The most distinctive residue of this site was an isoleucine near the start of a helix, a branched hydrocarbon side chain set among aspartates. It belonged to the target, an acyl carrier protein from Erysipelotrichaceae. All structures and binding effects here were computed, not measured, and may be mistaken.

Target sequence: MIKFWQGESLMNYLEVLDQLVREYAPDHHNLTPETTFEELGMDGIDLVDFMLKVEEKFDIVVPDSKMLDLHSIQDVLDMISESTGQEEKY

Starting binder, a 92-residue minibinder: HHEEEEEHELSDEEFAAIMDAARFIIEFVKEILHRHGHLSQEVREEMKAILRFVYRVLIKVIRARRGGLTPEQREEIRYFFQLIRELFEQLQ

The binder used its second and third helices. Its Tyr55, Ile59, Ile62, Ile77, Phe81 and Phe88 covered a largely nonpolar strip formed by the target's Gly44, Ile45, Val48, Met67 and Leu68. Around these, binder arginines and a lysine paired with target carboxylates. Each variant was made from the best design so far, the incumbent, and compared with it.

## Variant 1

The predicted outcome of Glu14Asp + Tyr55Phe for engagement of the target was a loss. Position 14, in the first helix, made no lasting contact either way. Without its hydroxyl, the ring at 55 kept target Leu68 but left Met67. Binder Arg52 also lost its salt bridge to target Asp69, and binder Phe88 left Leu68. That end of the interface seemed to loosen, though neither mutation was tested alone.

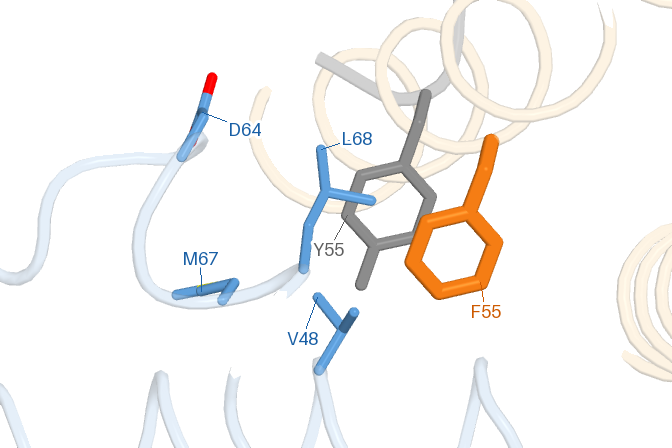
Tyr55Phe near target Val48, Met67 and Leu68, with the old side chain gray, the new one orange and target residues blue. Here and below, any dashes link polar atoms that lie close in one sampled model; the description keeps to bonds found in a majority of the models.

## Variant 2

Introducing Ile77Trp + Arg78Lys into the binder greatly decreased its predicted affinity, and no reliable complex emerged. Both third-helix residues had rested on target Ile45, with Arg78 also bridging to Asp43 and Asp46. Tryptophan may have been too bulky, or lysine less able than arginine's broad guanidinium group to span two carboxylates.

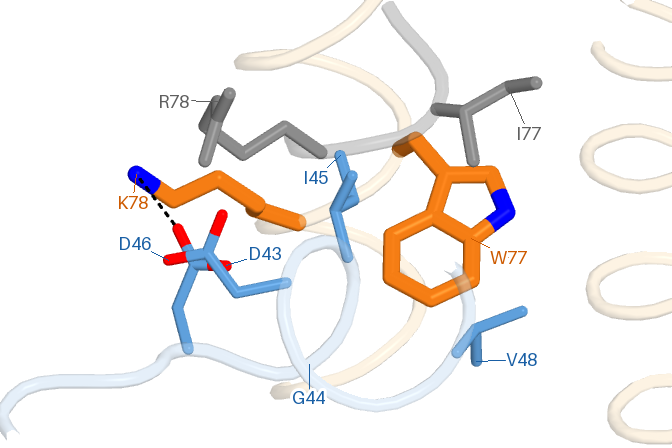
Ile77Trp + Arg78Lys beside target Asp43, Ile45 and Asp46.

## Variant 3

Modeling suggested that, upon Tyr55Phe + Phe81Lys, the binder lost much of its affinity. Its placement became uncertain. Phe81, in the third helix, had covered target Gly44, Ile45 and Val48. A charge would be costly to bury there, making lysine a plausible cause, although position 55 changed too.

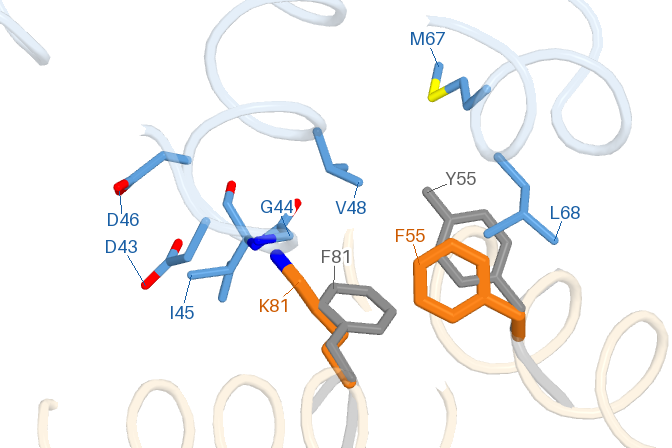
Tyr55Phe + Phe81Lys laid onto the earlier design's pose, near target Ile45, Val48, Met67 and Leu68.

## Variant 4

Arg52Lys + Phe81Val: a far worse binder by prediction, with no dependable binding mode. Arg52, in the second helix, had touched target Leu68 and paired with Asp69. Lysine preserved its charge, whereas valine removed much of the side chain at 81 and perhaps left target Ile45 and Val48 poorly covered.

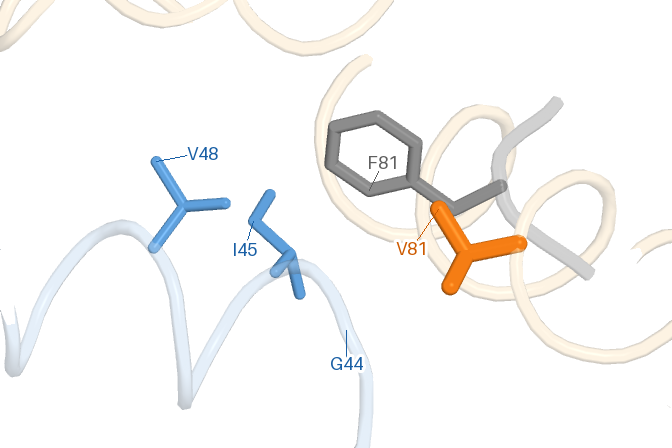
Phe81Val facing target Gly44, Ile45 and Val48.

## Variant 5

The computed outcome of Ile59Val + Arg85Ile was an improvement. Valine, one carbon smaller, kept target Val48 and Asp64 but no longer reached Met67. In the third helix, Arg85 had made no lasting contact, and its replacement only grazed target Leu68. Binder Tyr55 gained a contact with target Ser65. These small shifts did not clearly explain the gain. Both mutations were carried forward.

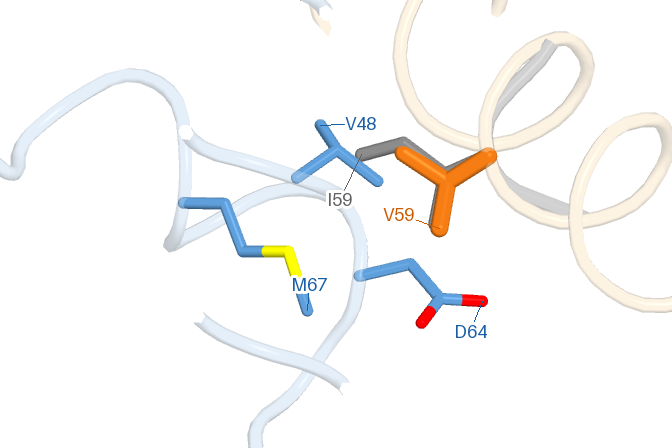
Ile59Val among target Val48, Asp64 and Met67.

## Variant 6

Introducing Phe28Gly + Gly37Pro + Ser40Gly + Phe88Ser sharply decreased predicted affinity and left the complex unresolved. Only Phe88 had touched the target, at Leu68. Glycine at 28 removed a large side chain from the first helix, while the mutations at 37 and 40 altered a loop's flexibility, so the binder's own fold may have suffered.

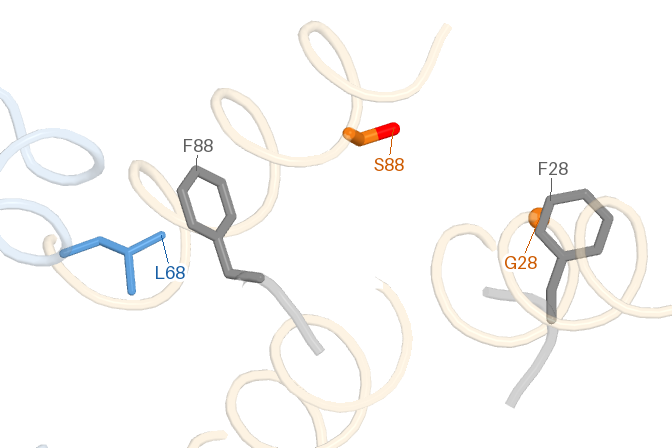
Phe28Gly + Phe88Ser laid onto the earlier design's pose, with target Leu68.

## Variant 7

Modeling suggested that, upon Phe81Met + Gln82Asn, the binder gained affinity. Methionine gave up target Gly44 but held Ile45 and Val48, as suits a long, flexible, nonpolar side chain. Gln82 had made no lasting contact, whereas the shorter asparagine hydrogen-bonded to target Asp43. Binder Arg78 recovered a salt bridge to target Asp46 that had lapsed, while binder Arg52 and Tyr55 let go of target Ser65. A better fit around Asp43 probably outweighed these losses, and the pair joined the incumbent.

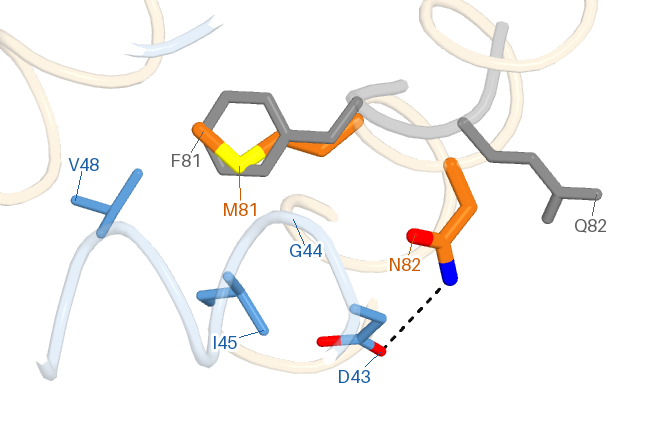
Phe81Met + Gln82Asn against target Asp43, Gly44, Ile45 and Val48.

## Variant 8

Arg52Gln + Arg63Lys + Ile77Leu + Arg78Asn: a worse binder in the model. In the second helix, Arg63 had bridged to target Glu55 and Asp64 and hydrogen-bonded to the Val62 backbone. Of these bonds, lysine kept only the Asp64 bridge. Asn78 replaced two salt bridges with a hydrogen bond to target Asp43, and Gln52 traded target Asp69 for packing on Leu68. Leu77 still touched target Ile45, but binder Met81 slipped off Ile45 and Val48. Removing three arginines from an acidic site probably cost too many charge pairs.

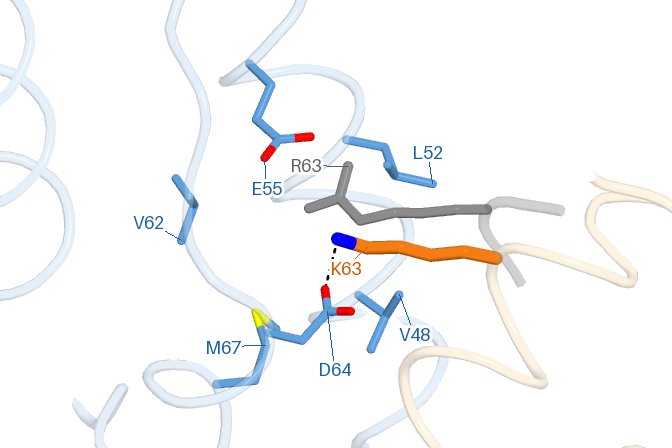
Arg63Lys near target Leu52, Glu55, Val62 and Asp64.

## Variant 9

The modeled outcome of Tyr55Arg + Ile85Glu for target engagement was a loss. Arg55 kept target Leu68 and paired with Asp69, but it left Met67, and binder Arg52 lost its own bridge to Asp69. One salt bridge had merely replaced another, at the expense of aromatic packing. Glu85 lost isoleucine's faint contacts with target Gly44 and Leu68, and its charge may have been unwelcome near so acidic a surface.

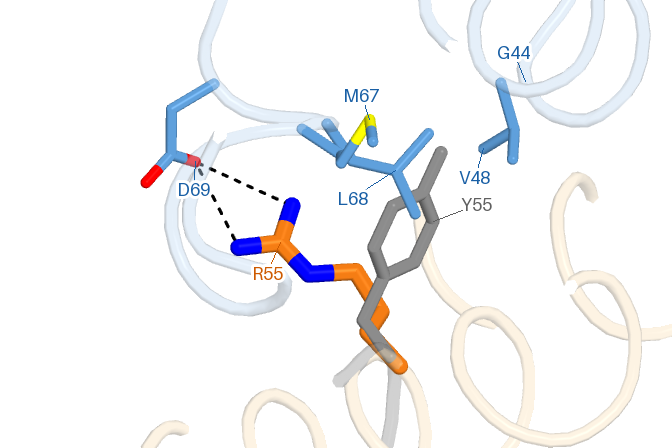
Tyr55Arg beside target Met67, Leu68 and Asp69.

## Variant 10

Introducing Arg52Gln + Val59Ile + Arg74Met + Phe88Ile left predicted affinity about unchanged, and the incumbent stayed. Ile59 touched target Val48, Asp64 and Met67, just as valine by then did, and Ile88 only brushed Leu68. Gln52 and Met74 gave up salt bridges to target Asp69 and Asp49 but packed against Leu68 and Ile45, respectively. Those two bridges appeared dispensable, at least in this combination.

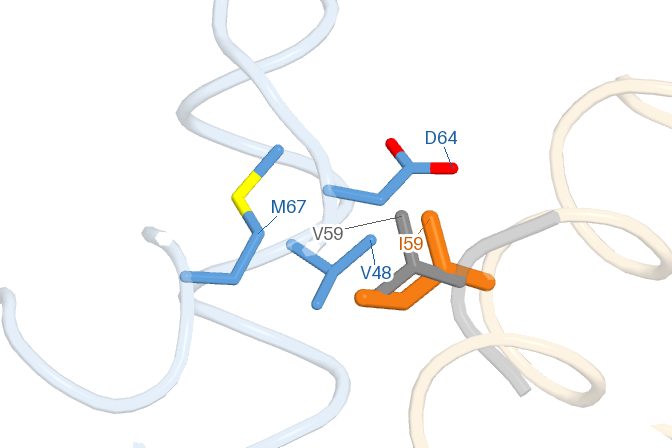
Val59Ile among target Val48, Asp64 and Met67.

## Variant 11

Modeling suggested that, upon Ile62Val + Glu89Asp, the binder roughly retained its affinity. The smaller valine, in the second helix, kept target Val48 but lost Ile45, while binder Met81 picked up target Gly44. Position 89 had no lasting contact in either form. Modest trimming at 62 seemed tolerable, but neither mutation was kept.

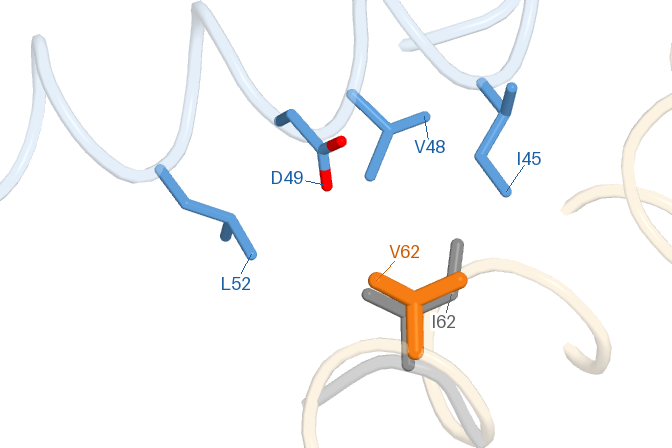
Ile62Val facing target Ile45 and Val48.

## Variant 12

Tyr55Trp + Arg78Lys + Met81Ile + Asn82Trp: a far worse binder by computation, with no trustworthy docked structure. Tyr55 had covered target Met67 and Leu68, and the other three had engaged Asp43, Ile45, Asp46 and Val48. Two bulky indoles may have crowded the interface. Lysine at 78 and a beta-branched residue at 81 had each appeared in an earlier large loss, though never alone.

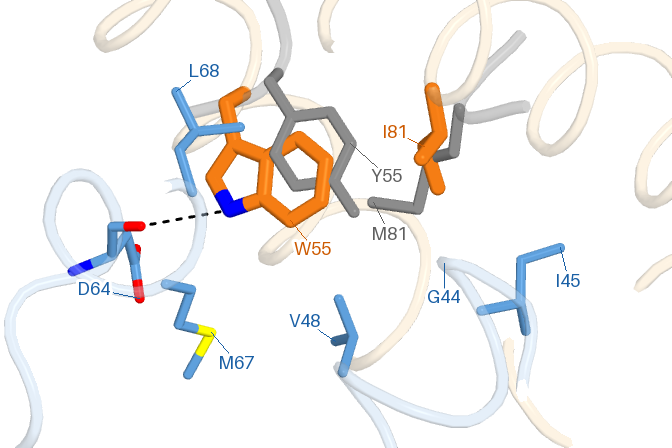
Tyr55Trp + Met81Ile near target Ile45, Val48, Met67 and Leu68.

## Variant 13

The predicted outcome of Tyr55Phe + Arg56Ala + Ile77Leu + Phe88Ser was an improvement, and all four were carried forward. Phe55 now reached target Val48 as well as Met67 and Leu68. Ala56 kept target Asp64 but lost Ser65, while Leu77 and Ser88 only skimmed Ile45 and Leu68, respectively. Binder Ile84 gained target Leu68, and binder Asn82 added a hydrogen bond to the target's Gly44 backbone.

Three of these mutations had appeared in losing variants, so their effects probably depended on their companions. Smaller side chains at 56 and 88 may have let the helices settle differently and the ring at 55 fit better.

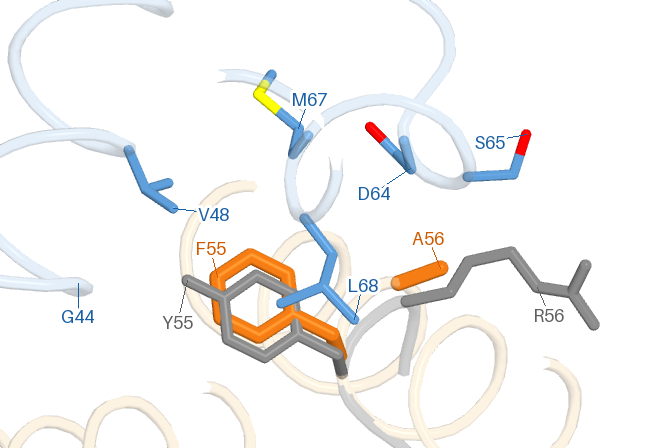
Tyr55Phe + Arg56Ala near target Val48, Asp64, Ser65, Met67 and Leu68.

## Variant 14

Introducing Phe55Leu + Ile62Leu greatly decreased predicted affinity. Leu55 held only target Leu68, losing Val48 and Met67, and binder Ile84 left Leu68. Leu62 kept target Val48 but shifted from Ile45 toward Asp49 and Leu52. Both mutations preserved nonpolar character, so reach and branching seemed to matter as well.

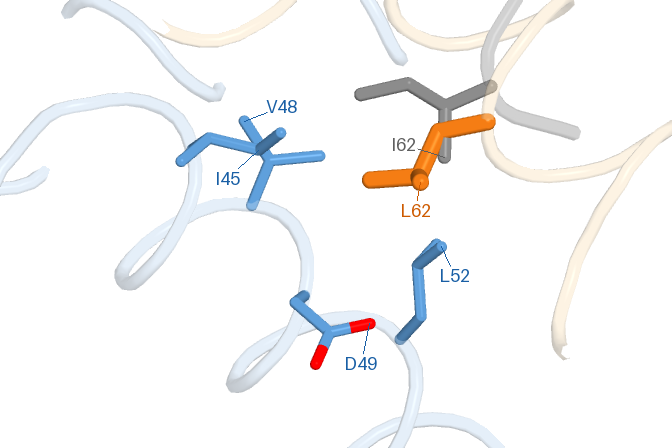
Ile62Leu among target Ile45, Val48, Asp49 and Leu52.

## Variant 15

Modeling suggested that, upon Val59Arg + Lys60Arg, the binder lost a great deal of affinity. Arg59 bridged to target Glu55 and Asp64 and bonded to the Val62 backbone, but binder Arg63 lost its bonds to the latter two. Arg60 hardly reached target Asp64, where lysine had formed a salt bridge. The new charge at 59 apparently competed for partners already taken, while lying against nonpolar target Val48 and Met67.

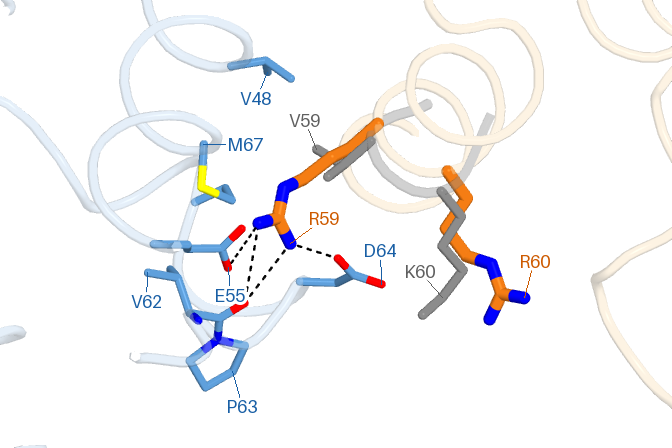
Val59Arg + Lys60Arg near target Glu55, Val62 and Asp64.

## Variant 16

Lys60Phe + Leu77Lys: a far worse binder by prediction, with no credible placement on the target. Phenylalanine could not replace the salt bridge to target Asp64, and lysine put a charge where leucine had lightly touched target Ile45. Either mismatch could have been responsible.

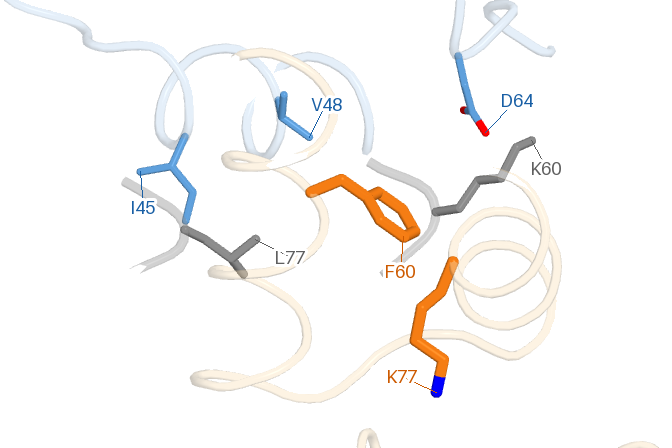
Lys60Phe + Leu77Lys laid onto the earlier design's pose, near target Ile45, Val48 and Asp64.

## The overall best

Variant 13 was the best design, with a confidently modeled interface and far better predicted binding than the start. It carried Tyr55Phe + Arg56Ala + Ile59Val + Ile77Leu + Phe81Met + Gln82Asn + Arg85Ile + Phe88Ser.

Final sequence: HHEEEEEHELSDEEFAAIMDAARFIIEFVKEILHRHGHLSQEVREEMKAILRFVFAVLVKVIRARRGGLTPEQREELRYFMNLIIELSEQLQ

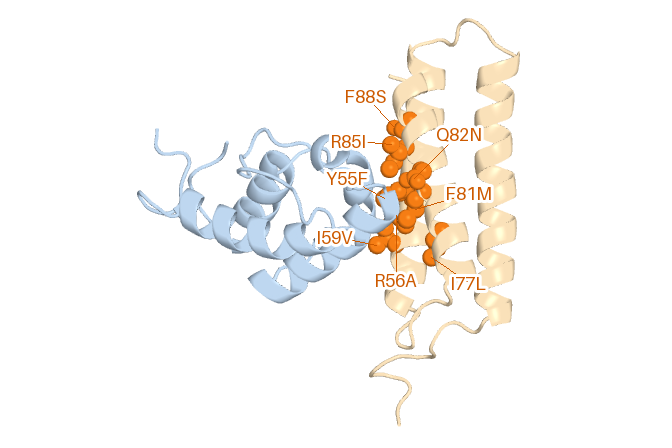
The whole final complex, with the target pale blue, the binder pale orange and side chains that differ from the start as orange spheres.

## What this target wants

The predictions favored well-fitted nonpolar cover for target Ile45, Val48, Met67 and Leu68. On the binder, that meant phenylalanine or tyrosine at 55, valine or isoleucine at 59 and 62, isoleucine or leucine at 77, and methionine or phenylalanine at 81, with Ile84 adding to the cover.

Around this strip, they favored binder Arg63 for target Glu55, Asp64 and the Val62 backbone, binder Lys60 for target Asp64, and binder Arg78 and Asn82 for the target's Asp43 to Asp46 segment. The salt bridges from binder positions 52 and 74 looked less important, and small residues at 56 and 88 were accepted together.

With the caution that mutations always came in groups, the predictions argued against charges at binder positions 55, 59, 77 and 81, tryptophans in the interface, leucines at 55 and 62, beta-branching at 81, and replacing Lys60, Arg63 or Arg78, even with another positive residue.